Target, a nuclear transport factor 2 family protein from Chromatiaceae: MSNHPLALVERYLDALQDHDYDRARHCLADRDFHYESPIGSYDSADEFVRFVALSGGILQRIERRHCFVDGDHVCHWLVLVTQLSEHLATAAVQWAQVRAGRIARIELLFDAHRYRLLFPENASDA

Starting design, a 63-residue minibinder: GDEEKEQIYDLLAQANKAAIKSGDVDLVLFVIYLIPKVAKMLREGVDKKEIMKMLREILKKIQ

Modelled complex:
Amino acid sequence: MSNHPLALVERYLDALQDHDYDRARHCLADRDFHYESPIGSYDSADEFVRFVALSGGILQRIERRHCFVDGDHVCHWLVLVTQLSEHLATAAVQWAQVRAGRIARIELLFDAHRYRLLFPENASDA
Amino acid sequence: GDEEKEQIYDLLAQANKAAIKSGDVDLVLFVIYLIPKVAKMLREGVDKKEIMKMLREILKKIQ
Repeated sequence: MSNHPLALVERYLDALQDHDYDRARHCLADRDFHYESPIGSYDSADEFVRFVALSGGILQRIERRHCFVDGDHVCHWLVLVTQLSEHLATAAVQWAQVRAGRIARIELLFDAHRYRLLFPENASDA
Repeated sequence: GDEEKEQIYDLLAQANKAAIKSGDVDLVLFVIYLIPKVAKMLREGVDKKEIMKMLREILKKIQ
């Protein structure tokens, strides 16, 4: 009973790690899906998967440091490791909410300071 | 329409490949952040030709 939401979110994470975006998509709700992160958001699972697949090839491994489950809520402490270099590893917290056997909401939190500094609107002379 | 949207996806894929090839971590992070910004532009009805123009200019700067 308590393992169903965790198993679903783990399958989603495994799918992302394997670059299997069809399998990832099947873990997500068909309607009323929302994804939120410090760098952007998506209001449909199709949109989310289409765009995340564009940059997902650099993802080498998703390390699961710890997780907590409370009913339909699954929270993971993750490290996202990329192919570029070992020091391009991002600590993140992911909150997933399950509804009717599908992931309906994902909130990913990580330090986005470095991302924001790279856009002209955040530079002092822009 | 569908052709312009596919071209946007292709331009983003090209930007991603170029950033990775450069070995420049900052360019990779820039493209990762650019992708959801483009998704938002499409969702808000921004003219696809303007999005493509912007992406082509970005591609020139990274290669």

The site on the target combines hydrophobic and aromatic residues, including I39, Y42, F51, L54, I58, L84, Y115, L118 and F119, with charged E47, R50 and R114. The binder meets it with its first two helices. All structures and binding outcomes here are computed predictions, and none is measured. Each variant makes one substitution in the incumbent, the best binder so far, and is compared with it.

## Position 35, tryptophan

Q: What does I to W at position 35 do?

A: The variant ranks far lower and is dropped. I35, in the binder's second helix, rests against target F51, L54 and S55. With tryptophan the binder cannot be placed reliably, suggesting that the double ring is too bulky for this space.

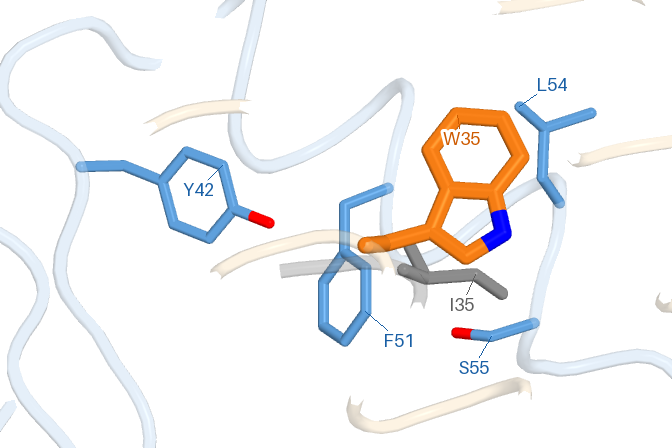
I to W at position 35, with the old side chain in gray, the new one in orange, and target Y42, F51, L54 and S55 in blue. Dashes in these pictures mark polar contacts in a single prediction; some don't hold up in repeat predictions, and the text doesn't count them.

## Position 36, asparagine

Q: How does P to N at position 36 fare?

A: Predicted binding is improved, and this variant becomes the incumbent. The second-helix proline touches target I39, G40 and Y42. Asparagine stays against I39 and G40 and hydrogen bonds to Y42. That bond may explain the gain, as may removing a proline, which tends to strain a helix.

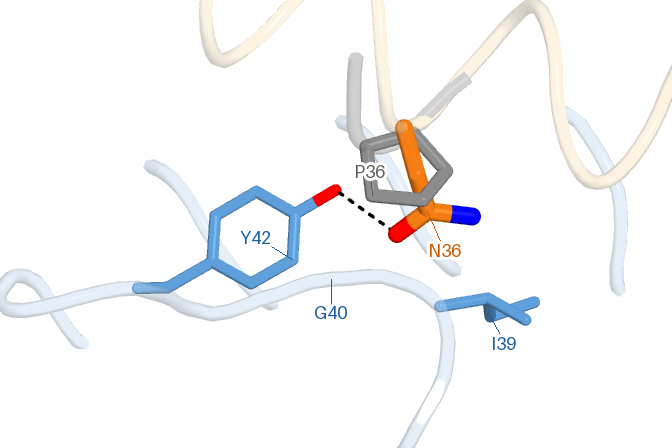
P to N at position 36, beside target I39, G40 and Y42.

## Position 33, glutamate

Q: What follows from Y to E at position 33?

A: Predicted affinity is lower, so tyrosine stays. From the second helix, its ring lies against target I39, Y115 and F119. Glutamate hydrogen bonds to target N122 but loses Y115, and its charge probably suits this nonpolar patch poorly.

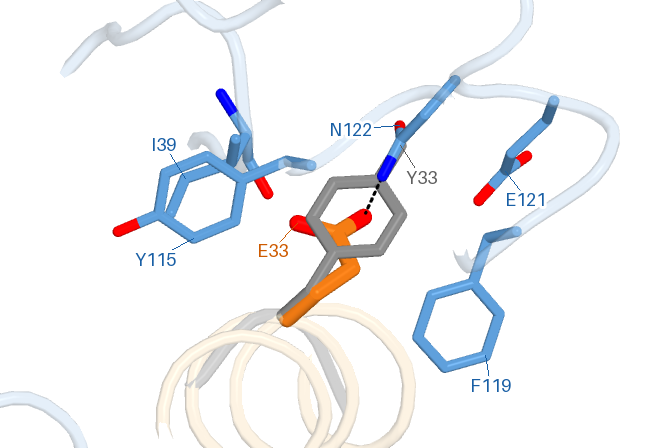
Y to E at position 33, among target I39, Y115, F119 and N122.

## Position 12, phenylalanine

Q: Does L to F at position 12 change the ranking?

A: The variant ranks far worse and is discarded. L12, in the binder's first helix, sits against target L54, which phenylalanine only grazes. The rigid ring may fit less well, and a new salt bridge from binder K5 to target E47 does not compensate.

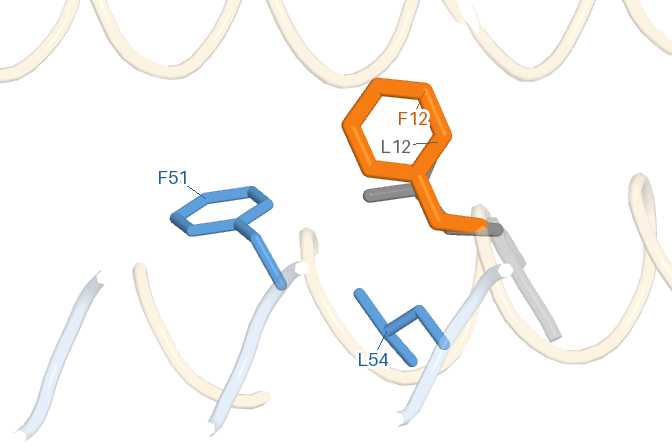
L to F at position 12, with target F51 and L54.

## Position 34, glutamine

Q: What is the effect of L to Q at position 34?

A: Predicted binding is essentially unchanged, and the incumbent stands. The second-helix leucine touches target F119, whereas glutamine finds no lasting partner. That contact may be dispensable, although gains and losses elsewhere in the interface could mask its value.

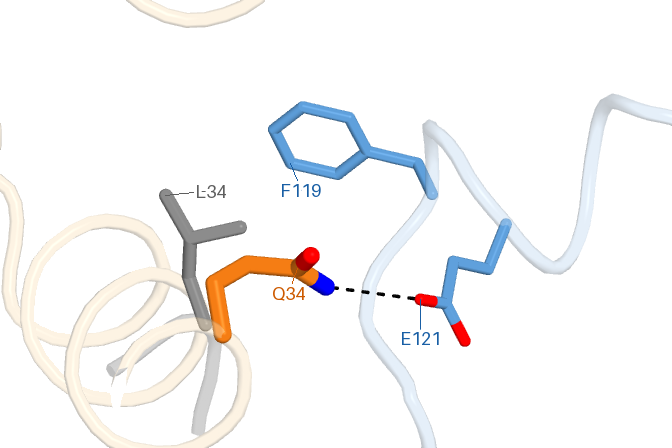
L to Q at position 34, near target F119 and E121.

## Position 9, alanine

Q: Where does Y to A at position 9 rank?

A: It ranks far lower, and tyrosine is retained. Y9, in the binder's first helix, leans on target R50 and F51. Alanine leaves the binding arrangement uncertain, plausibly because a methyl group cannot cover the surface that the ring does.

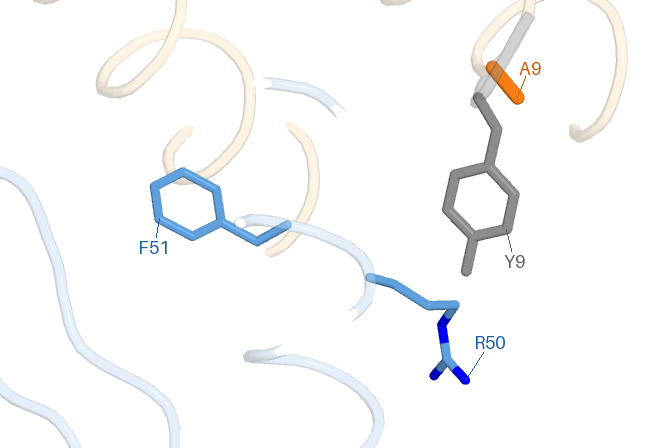
Y to A at position 9, alongside target R50 and F51.

## Position 26, tyrosine

Q: What happens with D to Y at position 26?

A: The substitution is predicted to diminish binding greatly and is not kept. The second-helix aspartate forms a salt bridge with target R114 and touches L118. With tyrosine, no dependable bound structure emerges. Lost charge, added bulk or both could be responsible.

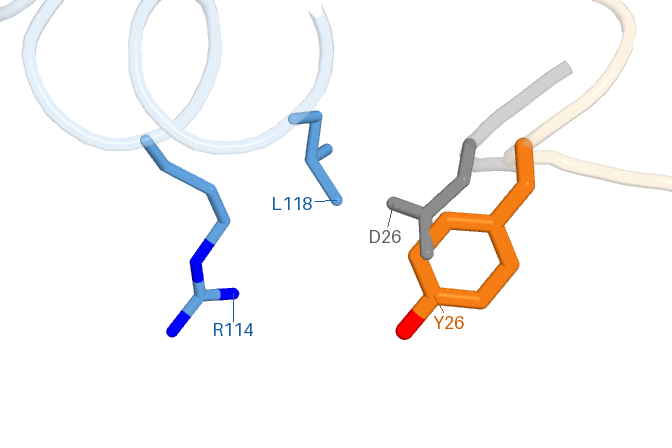
D to Y at position 26, with target R114 and L118.

## Position 28, leucine

Q: How does V to L at position 28 compare?

A: It ranks about level with the incumbent, which keeps valine. This second-helix residue meets target L84, and the longer leucine also reaches I58. There seems to be room for a larger side chain, but extra contact need not raise predicted affinity.

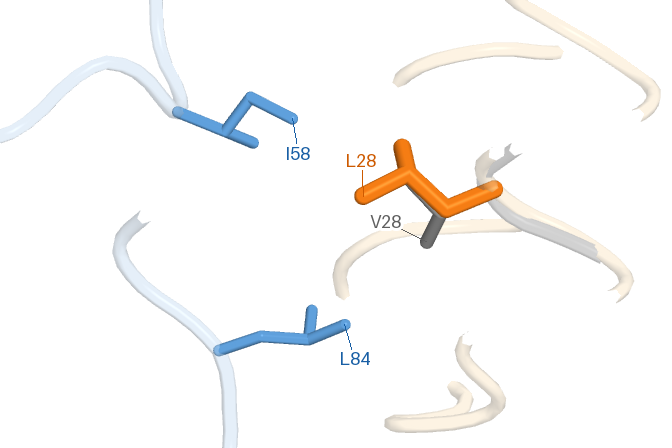
V to L at position 28, beside target I58 and L84.

## Position 12, valine

Q: What does L to V at position 12 do?

A: Predicted binding is reduced, so leucine remains. The shorter valine scarcely reaches target L54, leucine's partner. Since the larger phenylalanine also loosens this contact, shape probably matters more here than hydrophobicity alone.

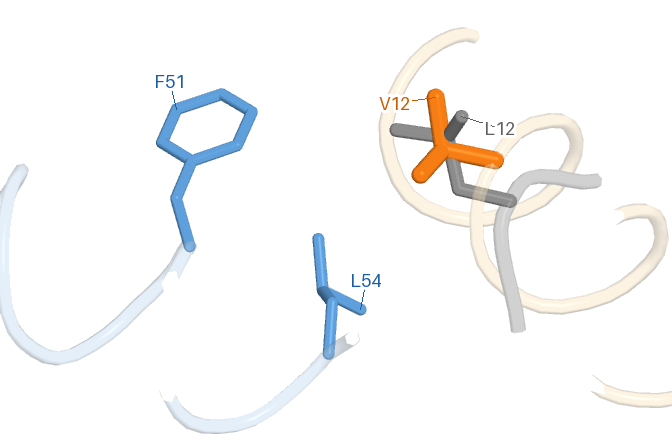
L to V at position 12, near target F51 and L54.

## Position 29, glutamate

Q: How does L to E at position 29 fare?

A: Predicted affinity is much lower, and the variant is dropped. The second-helix leucine lies against target R114 and Y115. Glutamate forms a salt bridge with R114 but loses Y115, as does binder I32. An ion pair apparently cannot replace hydrophobic cover here, and repulsion from nearby binder D26 may add to the cost.

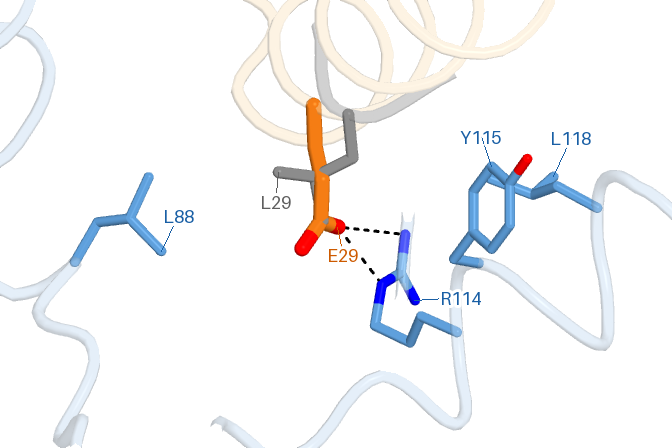
L to E at position 29, among target L88, R114, Y115 and L118.

## Position 25, proline

Q: What follows from V to P at position 25?

A: Predicted affinity is about the same, and valine stays. Both residues touch target L88. Proline may be tolerated because this position lies near the start of the second helix, where its missing backbone hydrogen matters little.

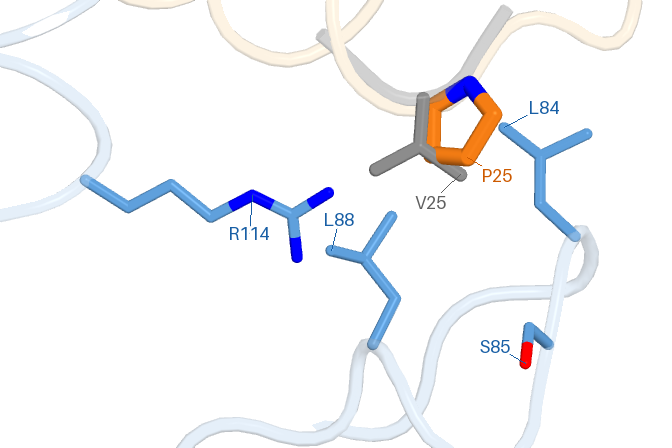
V to P at position 25, with target L84, S85, L88 and R114.

## Position 16, leucine

Q: What is the effect of N to L at position 16?

A: It is predicted to boost binding and joins N36 in a new incumbent. The first-helix asparagine hydrogen bonds to the backbone of target L54, while leucine settles against S55. Burying nonpolar surface, perhaps helped by leucine's preference for helices, seems to outweigh the lost bond.

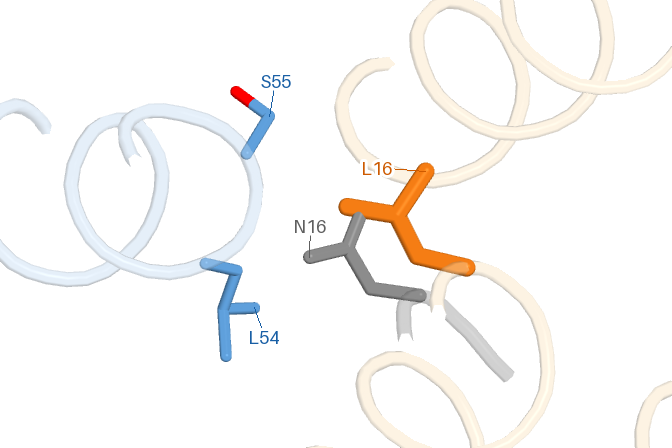
N to L at position 16, beside target L54 and S55.

## Position 16, glycine

Q: Where does L to G at position 16 rank?

A: It ranks far worse, so leucine is carried forward. Glycine gives up target S55 and holds no consistent contact. Unlike asparagine and leucine, it has no side chain to reach across the interface, and its flexibility may also weaken the helix.

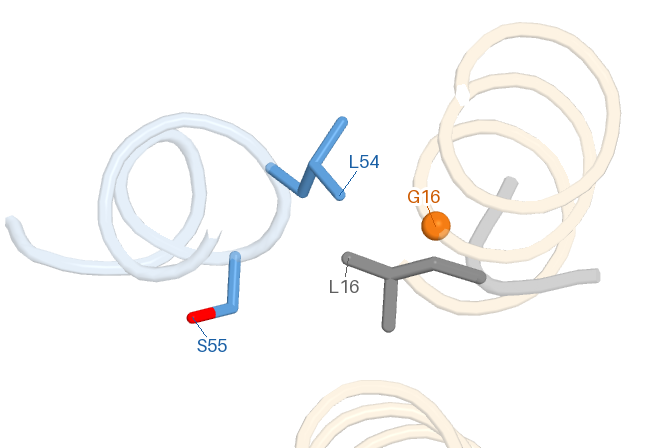
L to G at position 16, beside target L54 and S55.

## Position 32, phenylalanine

Q: What happens with I to F at position 32?

A: Predicted binding is sharply reduced, and isoleucine is retained. In the second helix it nestles among target S55, I58 and Y115. Phenylalanine keeps S55 and I58, but both it and binder L29 lose Y115, suggesting that the ring disturbs the surrounding fit.

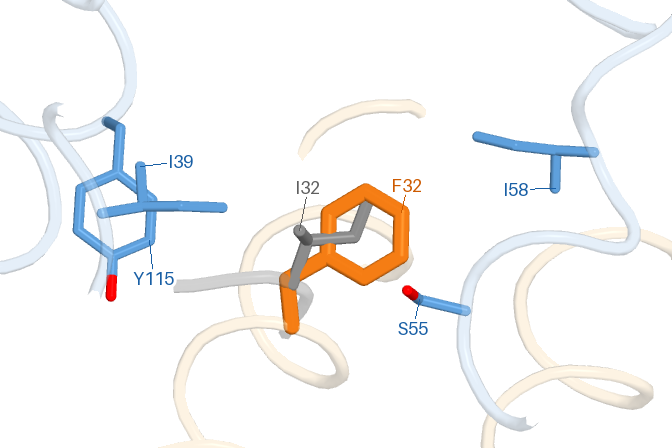
I to F at position 32, among target I39, S55, I58 and Y115.

## Position 26, threonine

Q: How does D to T at position 26 compare?

A: The variant ranks far lower, and aspartate stays. Neutral threonine cannot form the salt bridge to target R114, and the binder's placement becomes uncertain. As small threonine and large tyrosine both fare badly, lost charge is the likelier common cause.

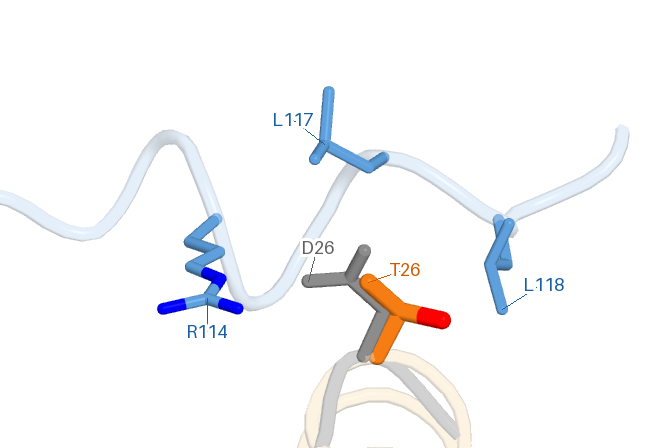
D to T at position 26, with the variant overlaid on the earlier design's pose near target R114, L117 and L118.

## Position 39, isoleucine

Q: What does A to I at position 39 do?

A: Predicted affinity is higher, making this variant the incumbent. The binder's second-helix alanine touches target Y42 and F51. Isoleucine keeps both and extends to E47 and R50, probably filling space that alanine leaves empty. Other contacts shift too: binder Y9 loses target F51, while binder L16 gains target I58.

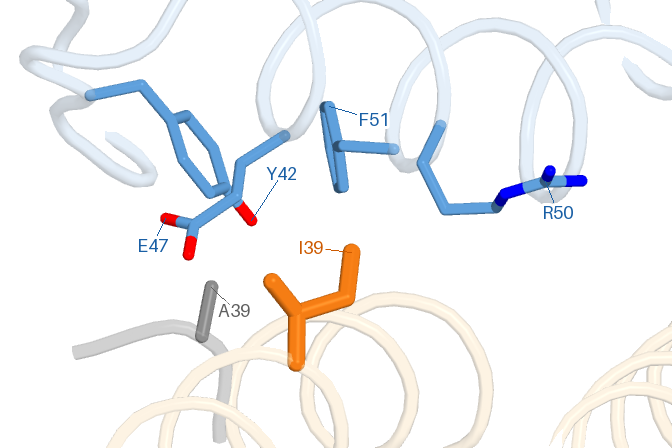
A to I at position 39, among target Y42, E47, R50 and F51.

## The resulting design

The best design overall: GDEEKEQIYDLLAQALKAAIKSGDVDLVLFVIYLINKVIKMLREGVDKKEIMKMLREILKKIQ

It carries P to N at position 36, N to L at position 16 and A to I at position 39. It ranks far higher than the starting design, and its interface is predicted with confidence.

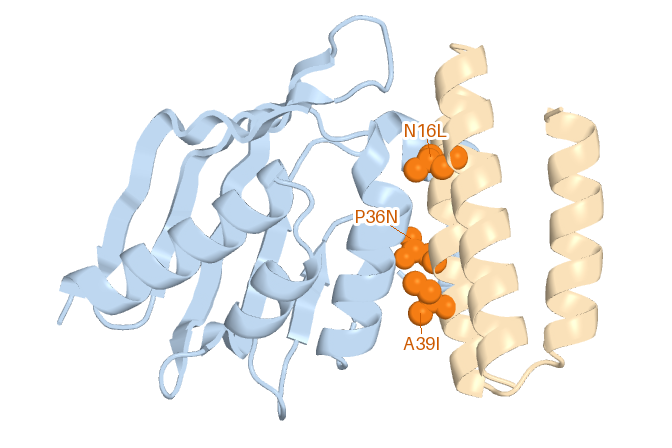
The final complex, with the target in pale blue, the binder in pale orange and the side chains that differ from the start as orange spheres.

## What this target wants from a binder

The predictions favor a closely fitted hydrophobic face with a few well-placed polar groups. In the final design, binder I32 and I35 lie against target F51, and binder L12 against target L54. Medium aliphatic side chains appear to suit these positions. Binder L16 and I39 extend the face toward target S55 and I58 on one side and Y42, E47 and R50 on the other.

Tyrosine is preferred over the alternatives tried at binder position 9, against target R50 and L54, and at position 33, against target Y115 and F119. Binder L29 also covers target Y115. The favored polar residues are binder D26, whose negative charge pairs with target R114, and binder N36, which hydrogen bonds to target Y42 and the backbone of target I39.

Binder positions 25, 28 and 34 tolerate the substitutions tried without clear gain. The predictions argue against bulky aromatics at 12, 32 and 35, shortened side chains at 9, 12 and 16, glutamate at 29 and 33, and loss of the negative charge at 26.